Scientist: The target is the integron-associated effector binding protein domain-containing protein from Bacillota, and the binder is a nanobody.

Target sequence: MQTIIIVLDPGELVNPDLDLRYCVPDRIAELTNDSIRDNGYDYIDTEEHKPGPLMGIWLETEDAGENWPAVLNILQMEKFRGNDLSKSAKIYISDHEADDIENCVLVYPQ

Starting nanobody: QVQLVETGGGLVQPGGSLRLSCTASGFGISKHAMTWYRQAPGKQRELVAVITPKGIITNYTDSVRGRFTISRDNTKNMVYLQMNSLKPEDTAVYYCNVARFDSWGQGTQVTVSS

Structures and outcomes here are all computed: they reflect how good an interface the model expects, and no experiment stands behind them. Residues are numbered sequentially along each chain.

The first trial is Ala99Pro, in CDR3. The binder's Ala99 rests against target Tyr41. What does proline do there?

Colleague: The substitution is predicted to be helpful, so Ala99Pro is carried forward. Pro99 keeps the contact with target Tyr41 and adds one with target Tyr43. A likely reason is that proline offers more nonpolar surface than alanine to the two aromatic rings.

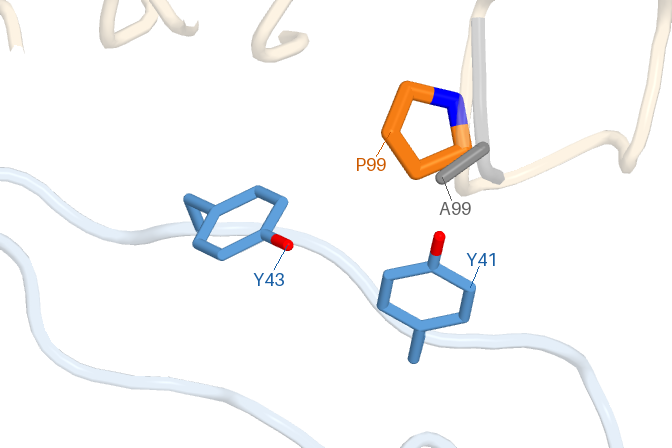
Ala99Pro, with the old side chain in gray, the new one in orange and target residues Tyr41 and Tyr43 in blue. Only one of the repeated predictions is pictured each time, with dashes for its possible hydrogen bonds; the text follows the consensus of the predictions, so the two can differ.

Scientist: Next is Thr58His, in CDR2. Binder Thr58 has no steady contact with the target. Does a larger, aromatic side chain change anything?

Colleague: It is predicted to be harmless, no better and no worse, so the best design so far stays as it was. His58 does reach target Pro53, and binder Thr35 gains target Tyr43. But Lys54 loses its salt bridge with target Glu102, and His32 loses its hydrogen bond to target Asp42. The gains and losses may roughly cancel.

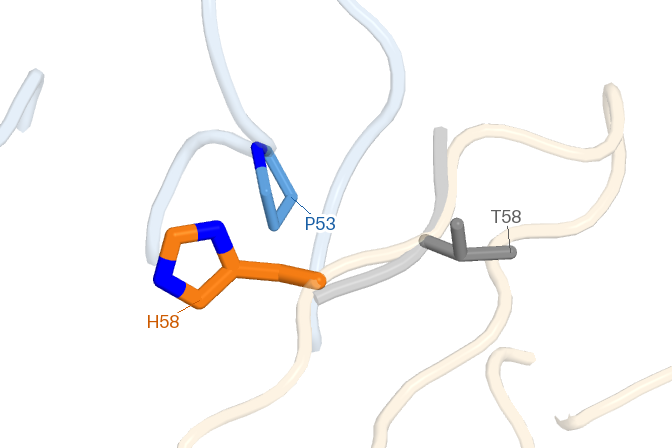
Thr58His beside target Pro53, with the old binder laid onto the new pose.

Scientist: Now Arg100Leu, in CDR3. Arg100 is busy: its side chain hydrogen-bonds to the backbone of target Asn39, forms a salt bridge with target Asp99 and lies against target Asp42 and Trp58. Its backbone also pairs with that of target Tyr41. Can leucine stand in?

Colleague: By the model, this variant is far less likely to bind, and it is not kept. No reliable placement of the variant on the target emerges, so there are no new contacts to read. Leucine has no charge to offer Asp99 and cannot make the side-chain hydrogen bond, which probably matters here.

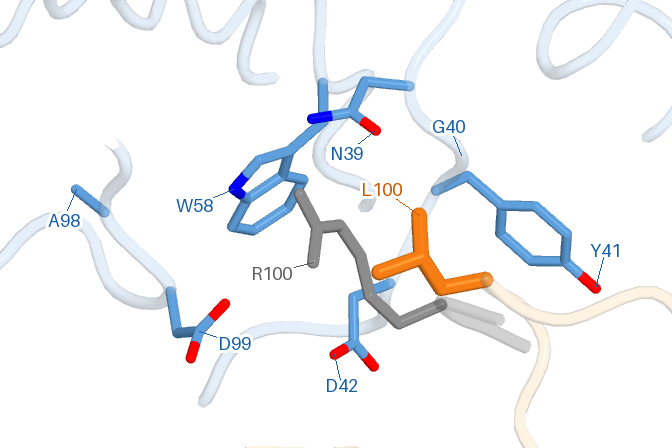
Arg100Leu among target residues Asn39, Tyr41, Asp42, Trp58 and Asp99, with the variant laid onto the earlier design's pose.

Scientist: The next trial is Arg100Ala, which removes most of that same side chain and the contacts it makes. Is a small residue tolerated?

Colleague: No, the modelled interface deteriorates sharply, and the arginine stays. Again the model finds no dependable pose. Alanine is small as well as uncharged, so bulk alone is unlikely to explain the leucine result.

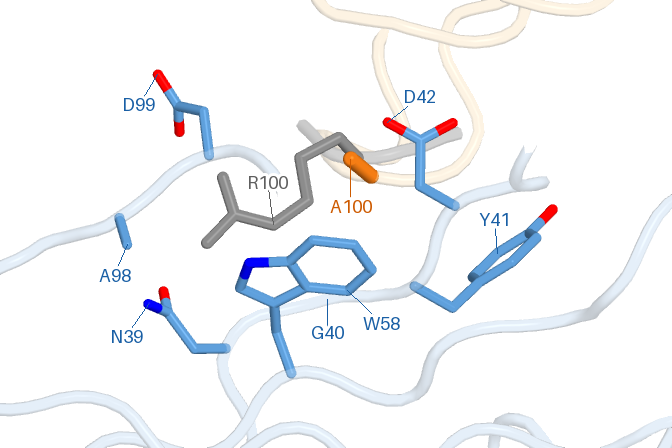
Arg100Ala among target residues Asn39, Tyr41, Asp42, Trp58 and Asp99, with the variant laid onto the earlier design's pose.

Scientist: Then a triple: Ala33Leu + Val50Arg + Pro53Lys. Ala33, in CDR1, hydrogen-bonds through its backbone to target Asp42 and touches target Tyr43. Val50, in CDR2, also sits against Tyr43. The binder's Pro53, in CDR2 too, only grazes target Tyr43 and Asp45. Do two new positive charges help near those acidic residues?

Colleague: The combination is computed to be strongly unfavorable and is dropped. The model cannot settle on a pose. Added positive charge evidently doesn't rescue this set, but the three changes came together, so the trial can't say which one does the damage.

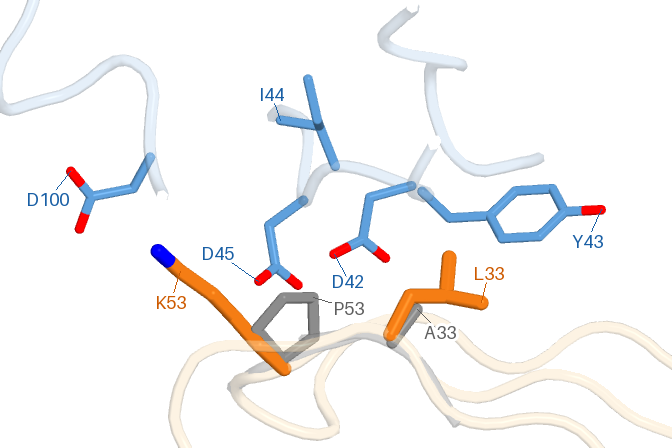
Pro53Lys and Ala33Leu near target residues Asp42, Tyr43, Ile44, Asp45 and Asp100, with the variant laid onto the earlier design's pose.

Scientist: Back to CDR3 with Arg100Tyr. Tyrosine is large and can hydrogen-bond, though it lacks the charge that pairs with target Asp99. Is that enough?

Colleague: It is predicted to be severely harmful, and the best design so far is unchanged. This variant has no trustworthy pose either. Tyrosine brings size and polarity, so the positive charge looks like the missing feature.

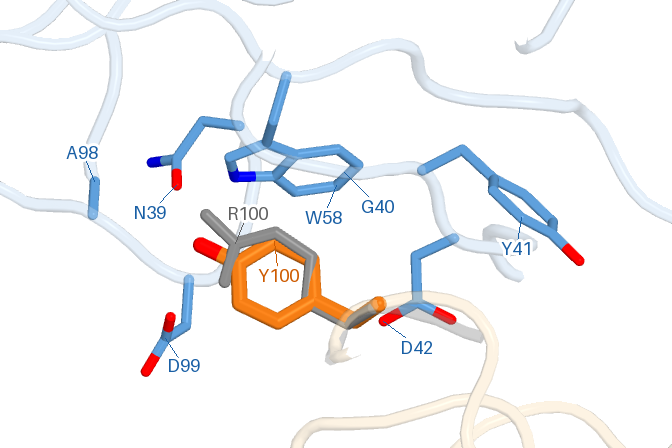
Arg100Tyr among target residues Asn39, Tyr41, Asp42, Trp58 and Asp99, with the variant laid onto the earlier design's pose.

Scientist: Another triple: Ile56Gly + Ile57Gln + Pro99Leu. In CDR2, Ile56 leans on target Asp45, and Ile57 on target Gly52 and Pro53. Pro99 in CDR3 covers target Tyr41 and Tyr43. What happens when all three change?

Colleague: Overall, nothing much: the modelled interface holds level, and the substitutions are not adopted. Gly56 hydrogen-bonds to target Asp45 through its backbone. Gln57 keeps its neighbors and adds a hydrogen bond to target Thr46, while Leu99 still covers both tyrosines. Against that, Arg100 loses its backbone pairing with target Tyr41. As a set, the new side chains appear to replace most of what they remove.

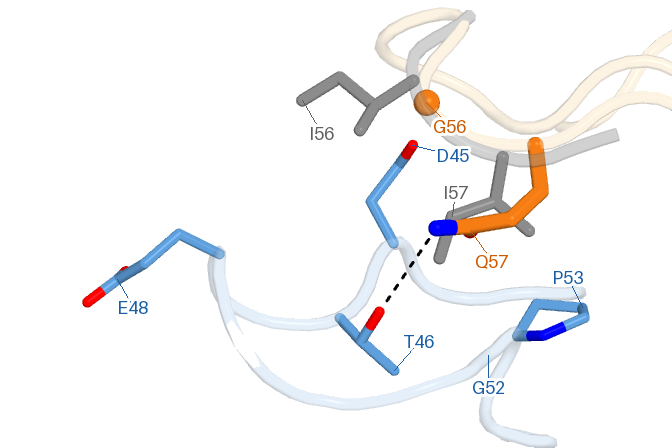
Ile57Gln and Ile56Gly near target residues Asp45, Thr46, Gly52 and Pro53.

Scientist: Thr35Leu comes next, in CDR1. Thr35 makes only slight contact with target Tyr43. Does a greasier residue gain anything from that ring?

Colleague: It is computed to be neutral, so threonine remains. Leu35 does sit more firmly against target Tyr43, as a larger nonpolar side chain might. However, Pro99 loses its own contact with that ring, so the gain may simply be a trade.

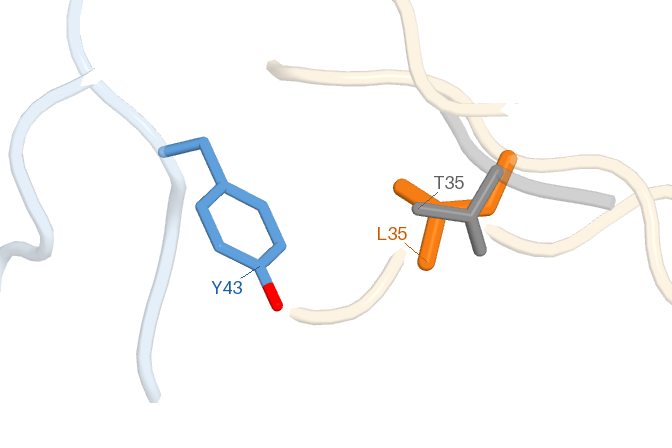
Thr35Leu beside target Tyr43.

Scientist: Now Thr52Asn + Ile57Thr + Pro99Arg. Thr52, in CDR2, hydrogen-bonds to target Asp45 and touches target Ile44 and Pro53. Ile57 and Pro99 have the contacts already described. Is this trio tolerated?

Colleague: By the model, it is much less likely to bind than the best design so far, and it is rejected. No convincing pose is found. The set gives up nonpolar surface at both 57 and 99, which may contribute, but the share of each substitution can't be separated.

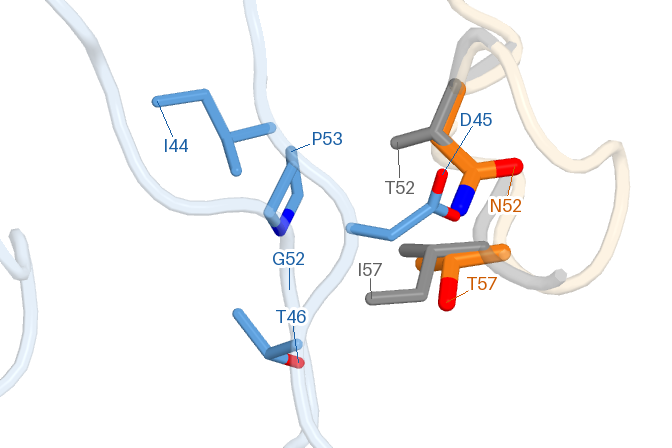
Thr52Asn and Ile57Thr near target residues Ile44, Asp45, Thr46, Gly52 and Pro53, with the variant laid onto the earlier design's pose.

Scientist: The following trial is Thr52Arg + Ile57Thr + Arg100Met. It touches the same two CDR2 positions, and it swaps the CDR3 arginine for a long, uncharged side chain. Does length preserve the interface?

Colleague: The modelled interface collapses, and none of the three is retained. There is no firm pose to inspect. Loss of the charge at 100 is a plausible contributor, since leucine, alanine and tyrosine each fail there alone, but this trial doesn't isolate methionine.

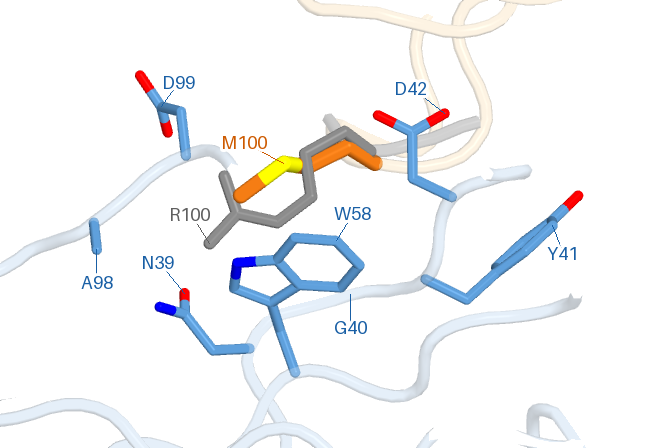
Arg100Met among target residues Asn39, Tyr41, Asp42, Trp58 and Asp99, with the variant laid onto the earlier design's pose.

Scientist: Ala33Gly is next, a single substitution in CDR1. It strips away the methyl group that touches target Tyr43. Does the interface miss it?

Colleague: Apparently not: the modelled interface improves, and Ala33Gly joins the best design so far. Gly33 keeps the backbone hydrogen bond to target Asp42, and nearby Thr35 now touches target Tyr43. Less bulk at 33 may let the neighboring residues settle better.

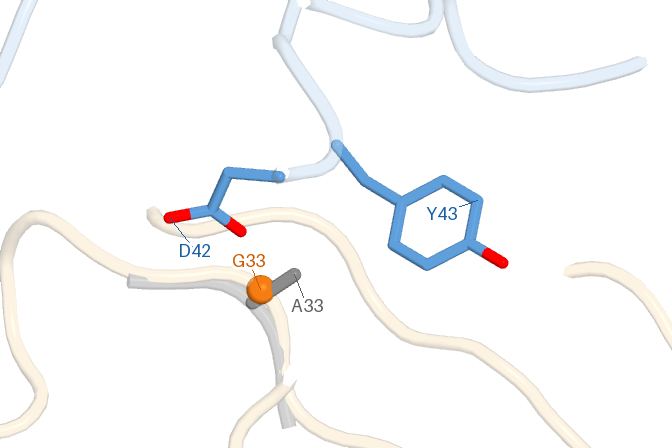
Ala33Gly near target residues Asp42 and Tyr43.

Scientist: Then Pro53Ala, in CDR2. The binder's Pro53 makes only faint contact with target Tyr43, Ile44 and Asp45. Does trimming it matter?

Colleague: It is predicted to be harmless, with no real change, and is not carried forward. Ala53 keeps just a faint contact with target Asp45. Binder Thr52 gains target Tyr43 and Ile57 gains target Asp45, while His32 loses its hydrogen bond to target Asp42. Since the old side chain did little, losing it probably costs little.

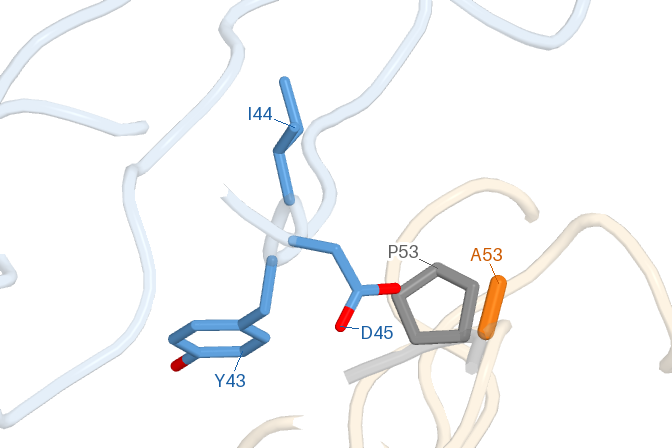
Pro53Ala near target residues Tyr43, Ile44 and Asp45.

Scientist: The same substitution returns in a CDR2 trio: Pro53Ala + Ile56Gly + Thr58His. Ile56 touches target Asp45 and hydrogen-bonds to it through its backbone, while Thr58 just brushes target Pro51. What do they do together?

Colleague: Together they are computed to be favorable, and all three are carried forward. His58 now lies against target Gly52 and Pro53, Thr52 gains target Tyr43, and Arg100 gains a contact with target Tyr41. There are costs: Lys31 loses its salt bridge with target Asp100, and His32 its hydrogen bond to target Asp42. His58 offers a broad aromatic surface, a possible part of the gain, but the trio must share the credit.

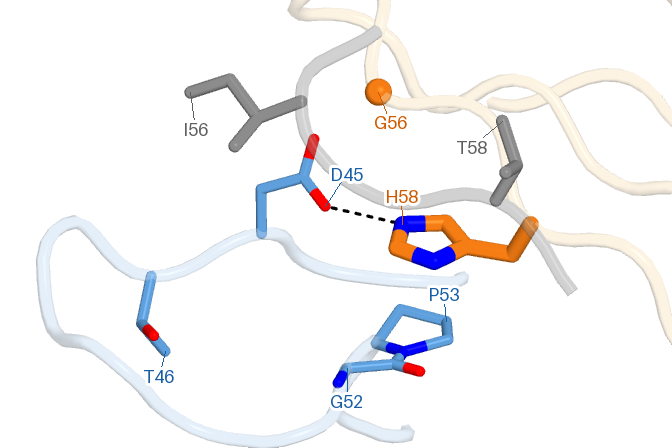
Thr58His and Ile56Gly near target residues Asp45, Thr46, Gly52 and Pro53.

Scientist: With that new background, Arg100Leu is tried again. Arg100 holds its earlier contacts and now also lies against target Tyr41. Can the improved CDR2 compensate for leucine?

Colleague: It cannot, by the model: the substitution is again predicted to be severely harmful, and the arginine stays. The pose is lost once more. The simplest inference is the same as before, that an uncharged side chain can't replace arginine's polar contacts.

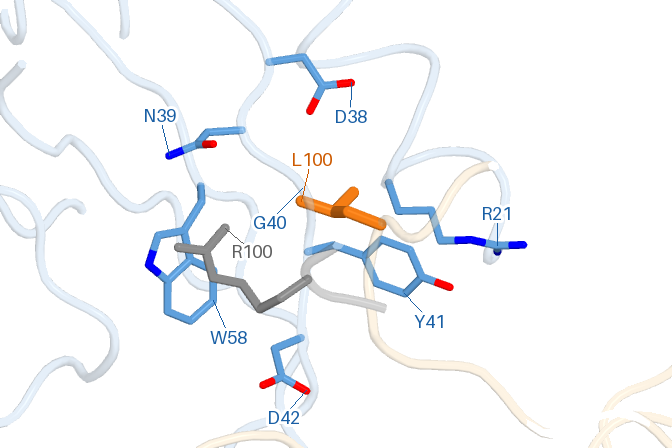
Arg100Leu near target residues Arg21, Asn39, Tyr41, Asp42 and Trp58, with the variant laid onto the earlier design's pose.

Scientist: Gly33Leu tests CDR1 from the other direction. Gly33 contributes its backbone hydrogen bond to target Asp42. Is there room for a large side chain?

Colleague: Probably not. The variant is far less likely to bind, by the model, and glycine is kept. No usable pose comes out. Here leucine acts alone, and with glycine favored over alanine, the pattern suggests that bulk is poorly tolerated at 33.

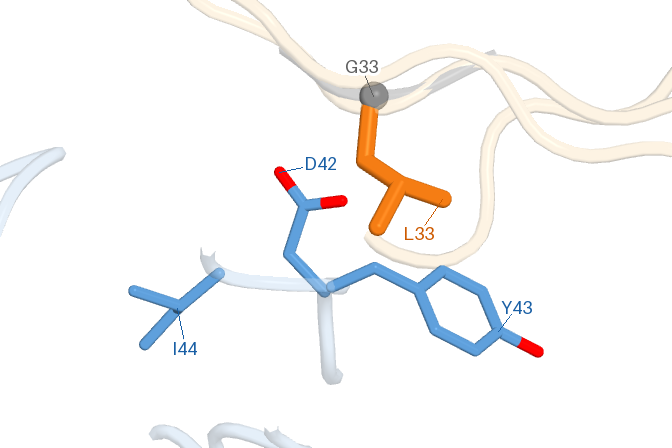
Gly33Leu near target residues Asp42, Tyr43 and Ile44, with the variant laid onto the earlier design's pose.

Scientist: Next, Ile29Val + His58Thr + Pro99Ile. Ile29, in CDR1, has no steady target contact. His58 covers target Gly52 and Pro53, and Pro99 covers target Tyr41 and Tyr43. Is this a mild set of changes?

Colleague: It looks mild, yet it is computed to be highly unfavorable and is discarded. This time there is a pose. Ile99 still touches both tyrosines, and Lys31 even regains its salt bridge with target Asp100. But Thr58 loses the histidine's contacts, and Arg100 loses its backbone pairing with target Tyr41. Those losses point the right way, though they don't fully explain so large a drop.

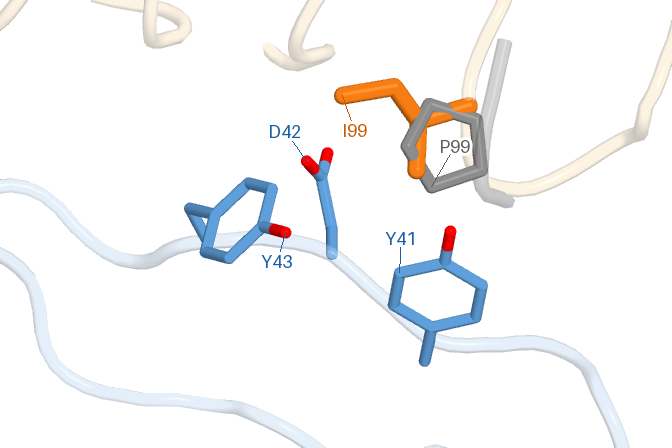
Pro99Ile near target residues Tyr41, Asp42 and Tyr43.

Scientist: And Gly33Glu + Gly56Ser + Pro99Tyr? Gly33 hydrogen-bonds to target Asp42 through its backbone, Gly56 hardly meets target Asp45, and Pro99 covers the two tyrosines.

Colleague: The modelled interface deteriorates badly, and the best design so far stands. The model offers no reliable pose. Glutamate adds bulk and negative charge close to target Asp42, a likely problem, but the trial doesn't separate it from the other two changes.

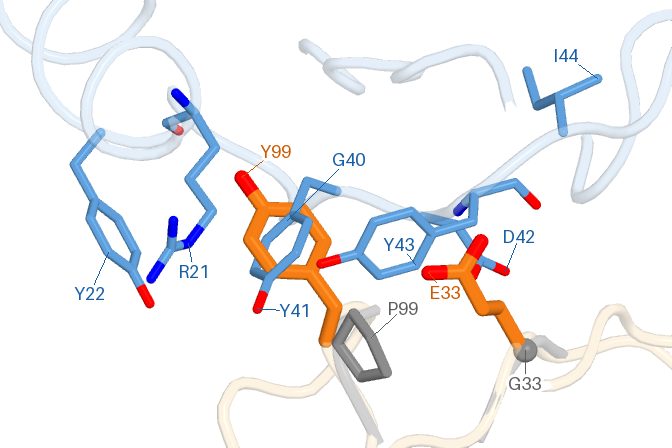
Pro99Tyr and Gly33Glu near target residues Tyr22, Tyr41, Asp42 and Tyr43, with the variant laid onto the earlier design's pose.

Scientist: So which design comes out on top?

Colleague: The one formed when Pro53Ala + Ile56Gly + Thr58His joined Ala99Pro and Ala33Gly. It is predicted to be far better than the starting nanobody.

Final nanobody: QVQLVETGGGLVQPGGSLRLSCTASGFGISKHGMTWYRQAPGKQRELVAVITAKGGIHNYTDSVRGRFTISRDNTKNMVYLQMNSLKPEDTAVYYCNVPRFDSWGQGTQVTVSS

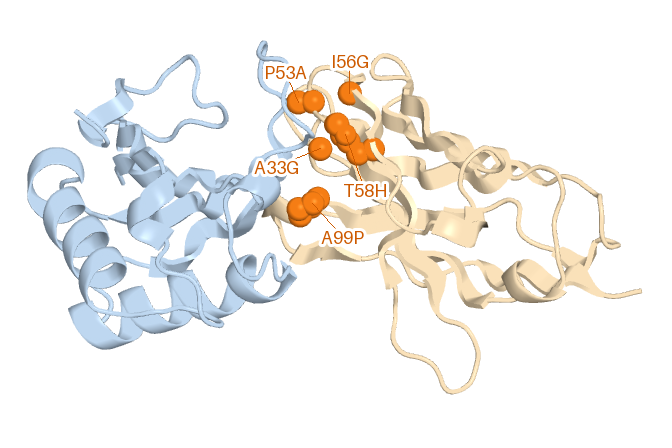
The whole final complex, with the target in pale blue, the binder in pale orange and the side chains that differ from the start as orange spheres.

Scientist: What does this target want from a binder, then?

Colleague: Above all, the predictions favor arginine at binder position 100. It meets target Asn39, Tyr41, Asp42, Trp58 and Asp99, and leucine, alanine and tyrosine all fail there on their own. Lysine is untested, so charge alone may not suffice.

At 33, they favor the smallest residue. Glycine keeps the backbone hydrogen bond to target Asp42, and leucine is best avoided.

At 99, a compact nonpolar residue suits target Tyr41 and Tyr43. Proline beats alanine directly. Leucine is tolerated within a trio, while isoleucine, arginine and tyrosine appear only in trios that fail, so their own effects stay uncertain.

In CDR2, Thr52 serves target Asp45 and Tyr43, and Val50 also meets Tyr43. Replacements at both were tried only in failing combinations, so keeping them is the cautious choice. His58 offers a ring to target Gly52 and Pro53. It is neutral alone in an early background but part of a favorable trio with Ala53 and Gly56.

Lys54 can pair with target Glu102, a sensible use of positive charge beside an acidic loop. Extra charge is no cure-all, though: the trio that added Arg50 and Lys53 fails.